Fitting a minibinder to a DUF933 domain

The chemical problem here is a mixed surface. The target, a DUF933 domain-containing protein from Hamiltosporidium, offers hydrophobic side chains on its strands and helices, bordered by charged residues and loop backbone. A binder has to cover the greasy parts without stranding the polar groups beside them.

Here is the target: MVRMGCGVLDLITYFTVGKDEVRSWKIRNKTLLPQAGGVIHTDFEKYFVAAEVFNYKDLHELGSEVEVRKKGKCYTKGKMYVVEDGDIIHFKFNAPKGGGGGKK

And here is the starting binder, 64 residues long: DNYYYEDPEIYSLILKLLVKYIDVERKSPENSARILRKIQKAIKYKSPKAKIKALAAVLKELEQ

Here is the predicted structure of the unmutated complex.
């Protein structure tokens, strides 16, 4: 397996906010939203429905999530969304019993 | 689960802190770990009032 030519900086970081923790996750650039969720747990990819995404640049520019929502820039994103560096993501999935217990 | 979506003040503070963390990580990666640890400690409070106070204190420290 050859990884030459791109260097080690092809990784980006996104964040999840749970009830009592914040986590950062490393993924390859150009990763789709369900695959990004799969890094947390395979159930997130398997049972993916959507995710709420806050983009770092929008939050930085507008100053708060209230302003981001007011400008319509906090969208529920689907499976074709490509994750961007600094994204703050809340995954929504519809799992059978047990899987839905991922309510952190 | 529904806690953060029903308490926009807590969520707003966390998002502001993450923006600050990302800014520091990009400019001074050696200093960013301390910021993330402070955020993690503040978010561990169970009481919403205590959590807001702790998060706001971290934000105030970073804005100086």
């Amino acid at each position: 397996m050859v990884r030459m030519g791109c260097g080690v900086l092809d990784l980006i970081t996104y964040f999840t906010v749970g009830k009592d923790e914040v986590r950062s996750w490393k993924i390859r650039n150009k990763t789709l939203l369900p695959q990004a969720g799969g890094v947390i747990h395979t159930d997130f990819e398997k049972y993916f429905v959507a995710a709420e995404v806050f983009n770092y640049k929008d939050l930085h520019e507008l100053g708060s999530e209230v302003e981001v929502r007011k400008k319509g820039k906090c969208y529920t994103k689907g499976k074709m969304y490509v994750v961007e560096d600094g994204d703050i993501i809340h995954f929504k999935f519809n799992a059978p019993k047990g899987g839905g217990g991922g309510k952190k | 689960d529904n806690y953060y979506y029903e308490d926009p003040e807590i969520y707003s503070l966390i998002l502001k802190l993450l923006v600050k963390y990302i800014d520091v990580e990009r400019k001074s990666p050696e200093n960013s770990a301390r910021i993330l640890r402070k955020i993690q400690k503040a978010i561990k409070y169970k009481s919403p009032k205590a959590k807001i106070k702790a998060l706001a204190a971290v934000l105030k420290e970073l804005e100086q």

All the structures and binding effects we will see are computed, not measured, and could be mistaken.

Mutant 1. We build Y5H with P8D from the starting design, and it is predicted to be the weaker binder. Binder position 5, in a loop, has no steady contact either way, and position 8 loses only a glancing touch on the target's E65. Aspartate may be unwelcome near that acid, but the two mutations cannot be separated.

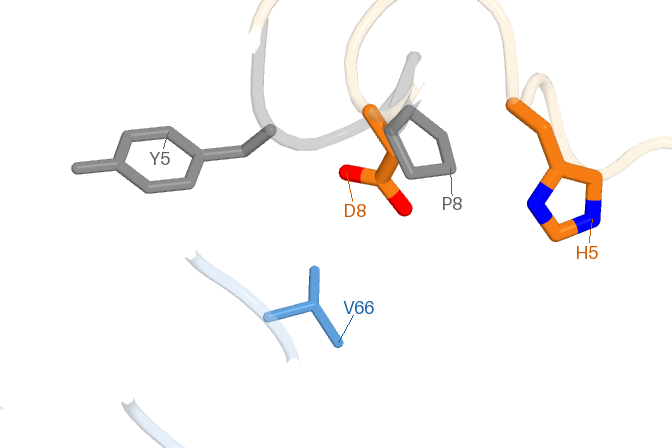
Y5H and P8D near the target's V66, with the old binder overlaid on the new pose; old side chains are gray, new ones orange and target residues blue. Only one of the repeated predictions is pictured each time, with dashes for its possible hydrogen bonds; the text counts only contacts that most of the models share.

Mutant 2. Carrying D1E and L18E, the binder forms a far weaker predicted interaction than the starting design. L18, on the first helix, packs against the target's F15, V22 and I88, while D1 has no stable partner. The mutant finds no reliable pose, most likely because a carboxylate is costly to bury among hydrophobic residues.

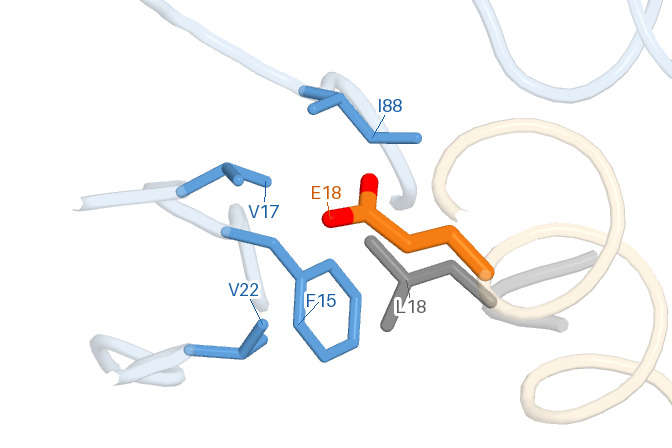
L18E overlaid on the earlier pose, with the target's F15, V17, V22 and I88.

Mutant 3. With S12R, predicted recognition is poorer than in the best design so far, still our starting sequence. The serine, on the first helix, hydrogen-bonds to the target's E65. You might expect arginine to make a salt bridge there, yet it holds no steady contact. Its long side chain may suit that spacing badly.

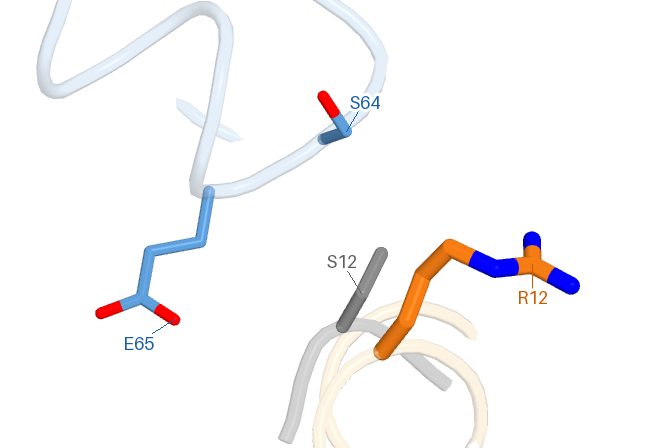
S12R beside the target's S64 and E65.

Mutant 4. The binder with E25D and R26Y should bind less avidly, according to the prediction. On the first helix, R26 lies against the target's Y56 and forms a salt bridge with its D85; tyrosine does neither. Position 25 only stops brushing the target's K26, so the lost arginine is the likelier cause.

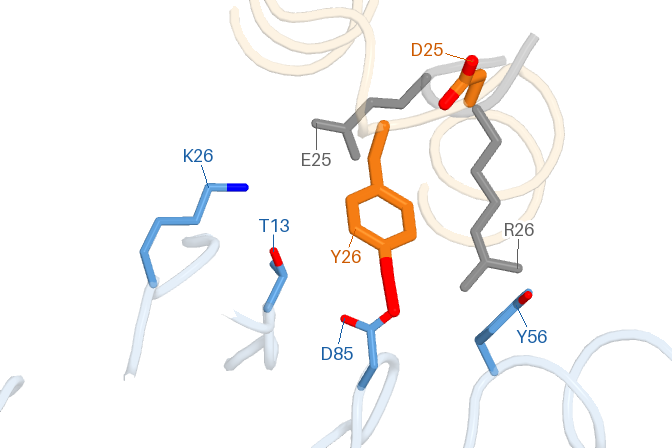
R26Y and E25D with the target's T13, K26, Y56 and D85.

Mutant 5. With D23E and R26Q, modelled recognition is poorer. The binder's D23 hydrogen-bonds to the target's Y56, whereas the longer glutamate merely grazes the target's H60. Glutamine at 26 picks up a hydrogen bond to that tyrosine, but being neutral, it cannot replace the salt bridge.

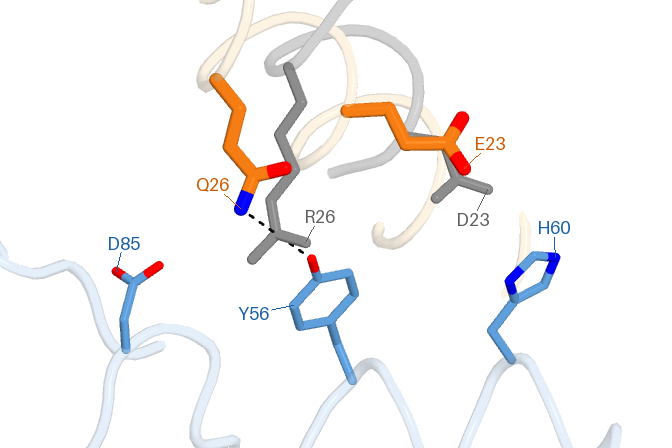
R26Q and D23E with the target's Y56, H60 and D85.

Mutant 6. Introduced together, P8L and Q40Y severely impair predicted binding. Q40, on the second helix, rests on the target's V22 and hydrogen-bonds to its backbone, while P8 is peripheral. No trustworthy pose emerges. Perhaps a bulky ring cannot stand in for the amide, though the leucine may contribute too.

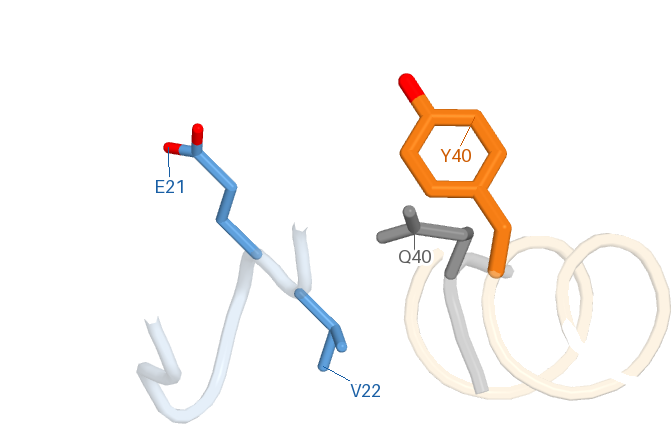
Q40Y beside the target's E21 and V22.

Mutant 7. Next comes I43Y, which is predicted to be the stronger binder. On the second helix, isoleucine touches the target's loop residues D20 and E21. Tyrosine keeps those, extends to the target's V17 and V22, and hydrogen-bonds to the backbone of its G18. A ring with a polar tip seems to suit this mixed patch. This becomes the best design so far.

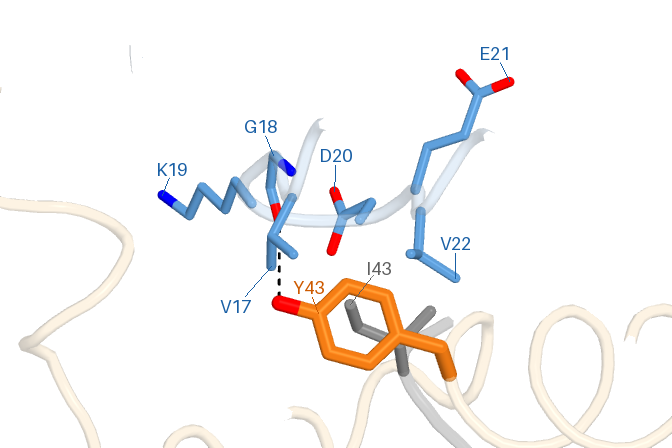
I43Y against the target's V17 through V22.

Mutant 8. Carrying D1S and L15V, the binder forms a much stronger predicted interaction than the best design so far. On the first helix, L15 packs against the target's F54, E65 and I88; valine meets its L59 and I88, both hydrophobic. Position 1 just gives up a faint touch on the target's K92. The smaller side chain at 15 may let the helix settle better, and we keep both mutations.

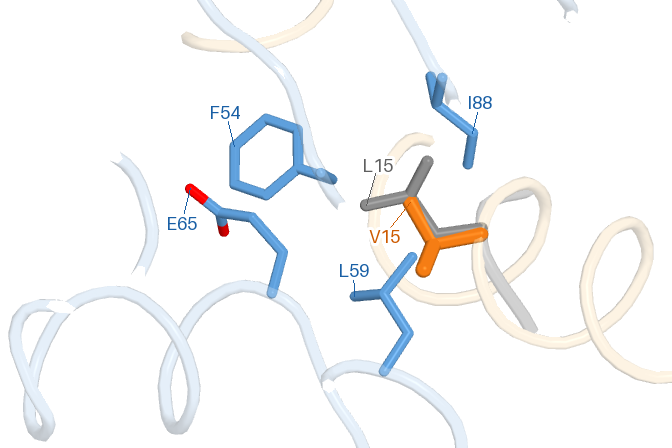
L15V among the target's F54, L59, E65 and I88.

Mutant 9. With the reversion Y43I, predicted recognition is far poorer. The binder's isoleucine retreats to the target's D20 and E21, giving up the neighbouring valines and the backbone hydrogen bond. As the only mutation, it shows that the tyrosine still matters in this background.

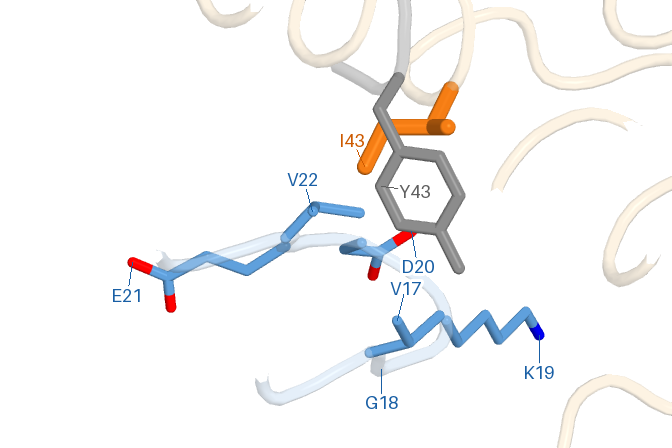
Y43I against the target's V17 through V22.

Mutant 10. The binder with Y4W and Y21F is expected to bind less avidly. Tryptophan, in the binder's early loop, finds the target's K19 where tyrosine had no steady partner. Position 21, on the first helix, packs on the target's F15 with either ring. These contacts do not explain the loss.

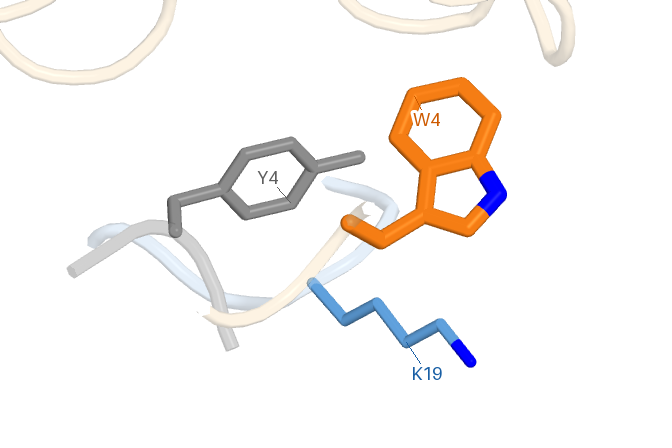
Y4W near the target's K19, with the old binder overlaid on the new pose.

Mutant 11. With Q40N, modelled recognition is much poorer. Asparagine keeps both the packing and the backbone hydrogen bond at the target's V22, but the pose shifts, and the binder's V15, V19 and D23 lose contacts. Plausibly, an amide one carbon shorter reaches its partner only by pulling the binder out of place.

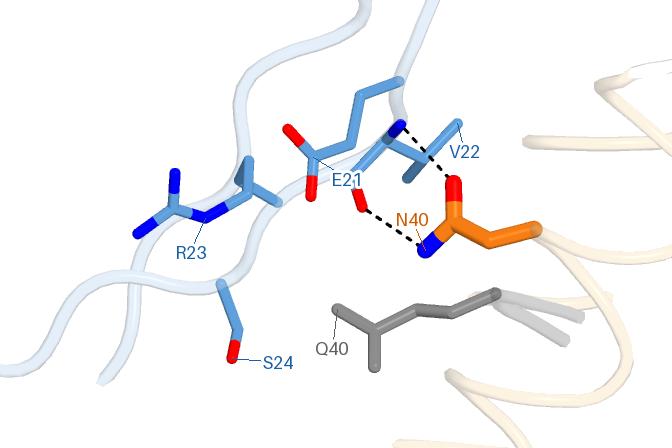
Q40N beside the target's E21, V22, R23 and S24.

Mutant 12. Together, I39L and Y43I greatly impair predicted binding. On the second helix, leucine packs on the target's V22, which I39 hardly reaches. Position 43, however, again loses its wider coverage and its hydrogen bond to the target's G18, and the added packing evidently does not compensate.

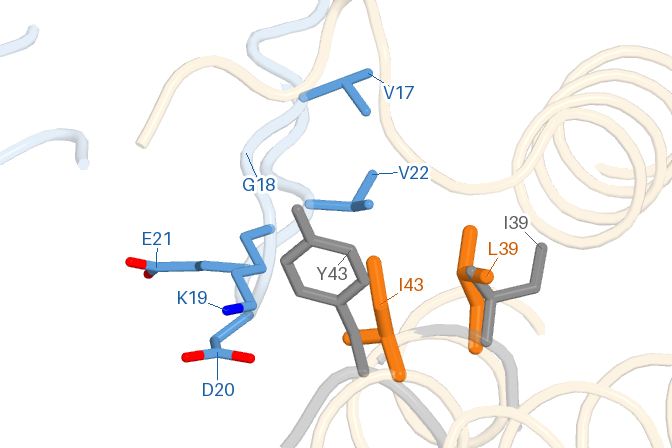
Y43I and I39L with the target's V17 through V22.

Mutant 13. We build Y5P with K44R from the best design so far, and it is the stronger predicted binder. Proline packs on the target's V17, where Y5 had no lasting contact; position 44, on the second helix, only skims the target's loop either way. Nearby, the binder's Y3 gains a backbone hydrogen bond to the target's H90, and Y4 bonds to the target's E52. Proline may be organizing this segment, although its effect is not isolated. Both mutations go forward.

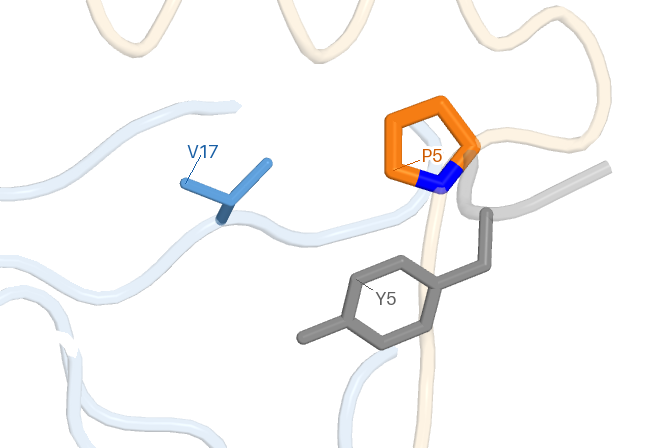
Y5P beside the target's V17, with the old binder overlaid on the new pose.

Mutant 14. Carrying the reversion V15L, the binder forms a weaker predicted interaction than the best design so far. Leucine keeps the target's I88 but trades its L59 for the charged E65. This isolates a preference for valine, presumably a matter of fit, since both side chains are hydrophobic.

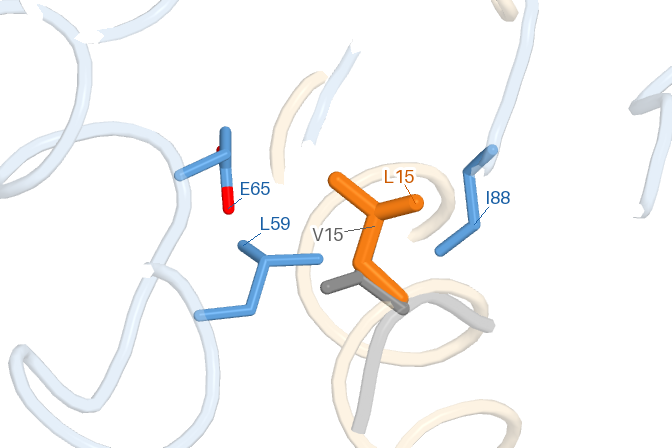
V15L among the target's L59, E65 and I88.

Mutant 15. With Y11S, predicted recognition is far poorer. This first-helix tyrosine packs against the target's F54, E65 and H90, and hydrogen-bonds to the histidine. Serine manages a hydrogen bond to the backbone of the target's E65, but a hydroxyl alone apparently cannot replace the ring's broad surface.

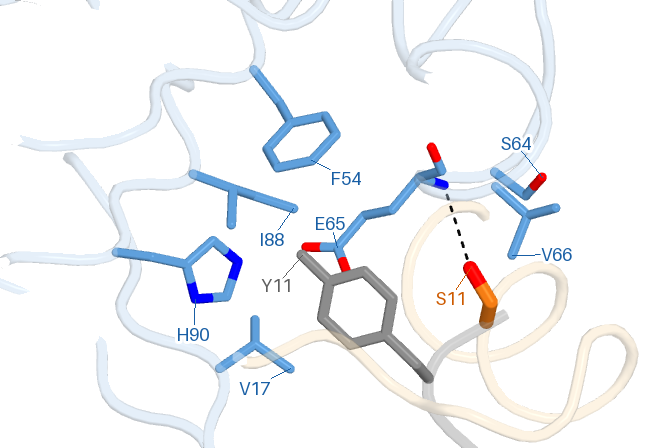
Y11S with target residues including F54, E65 and H90.

Mutant 16. The binder with Q40P is expected to bind far less avidly. Glutamine hydrogen-bonds to the backbone of the target's V22; with proline, no dependable pose is found. Proline cannot donate that bond, and it may also distort the binder's second helix.

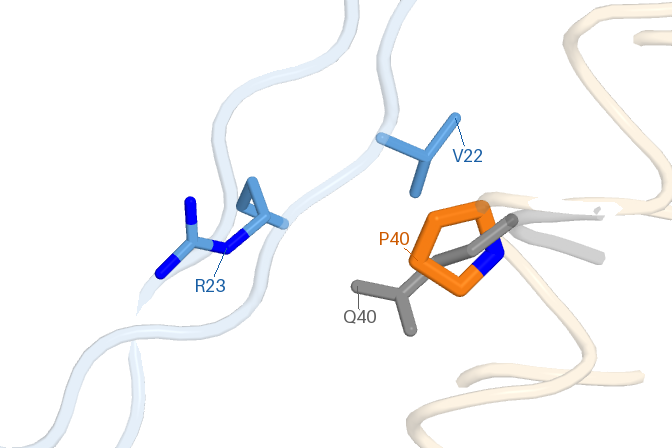
Q40P beside the target's V22 and R23.

Mutant 17. With R26K, modelled recognition is much poorer. Lysine preserves the salt bridge to the target's D85 but no longer packs on its Y56, and the binder's distant Y4 and Y11 lose hydrogen bonds. Charge alone seems insufficient: arginine's flat guanidinium may help seat the whole helix.

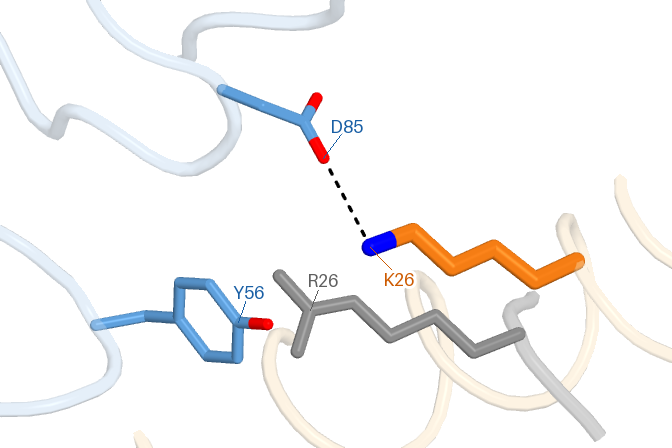
R26K with the target's Y56 and D85.

Mutant 18. Introducing I14N with Y43I sharply impairs predicted binding. I14, on the first helix, packs on the target's V17 and V22. Asparagine keeps the latter and hydrogen-bonds to the backbone of the target's G18 and K19, while position 43 loses its own backbone bond and the pose moves. Since Y43I is costly by itself, we cannot judge the asparagine.

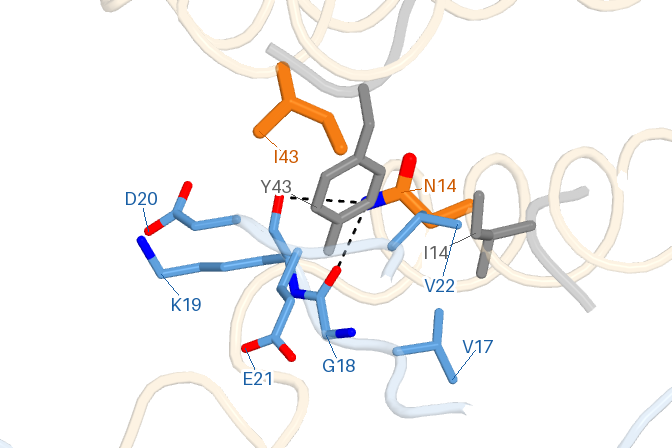
Y43I and I14N with the target's V17 through V22.

Mutant 19. We build Y3D with Y4Q, and it is predicted to be a far weaker binder. Y3, on the binder's short strand, packs on the target's G18 and K19 and makes a backbone hydrogen bond to its H90. Y4 packs on the target's F54 and H90 and hydrogen-bonds to its E52 and R69. The replacements only brush the target's K103 and R69, respectively, suggesting that this segment needs at least one of its rings.

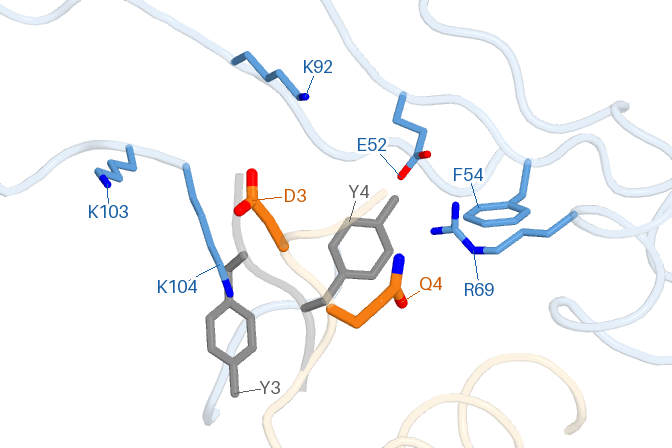
Y3D and Y4Q with target residues including E52, F54, R69 and K103, the old binder overlaid on the new pose.

The best design overall is therefore mutant 13, carrying D1S, Y5P, L15V, I43Y and K44R. It is predicted to bind far better than the start, with a confidently modelled interface.

Its sequence is: SNYYPEDPEIYSLIVKLLVKYIDVERKSPENSARILRKIQKAYRYKSPKAKIKALAAVLKELEQ

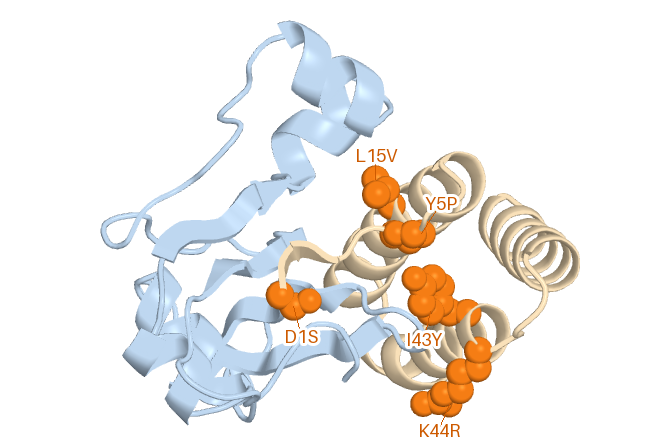
The final complex, with the target pale blue, the binder pale orange and side chains that differ from the start as orange spheres.

So what does this target want? The predictions favor a hydrophobic face on the binder's first helix, with valine at 15 against the target's L59 and I88, and leucine at 18 against its F15, V22 and I88. The binder's I14, V19 and I22 complete that face, though none is tested alone.

Around it, they favor side chains that both pack and make polar contacts. That means tyrosine at 11 for the target's F54 and H90, tyrosine at 43 for its V17 to V22 stretch, arginine at 26 for its Y56 and D85, and glutamine at 40 to reach its V22 backbone. Paired mutations also point to tyrosines at 3 and 4, followed by proline.

They disfavor arginine at 12 and, probably, a buried charge at 18. Above all, be wary of swaps that look conservative: leucine at 15, lysine at 26 and asparagine at 40 each keep the chemical class, and each weakens predicted binding.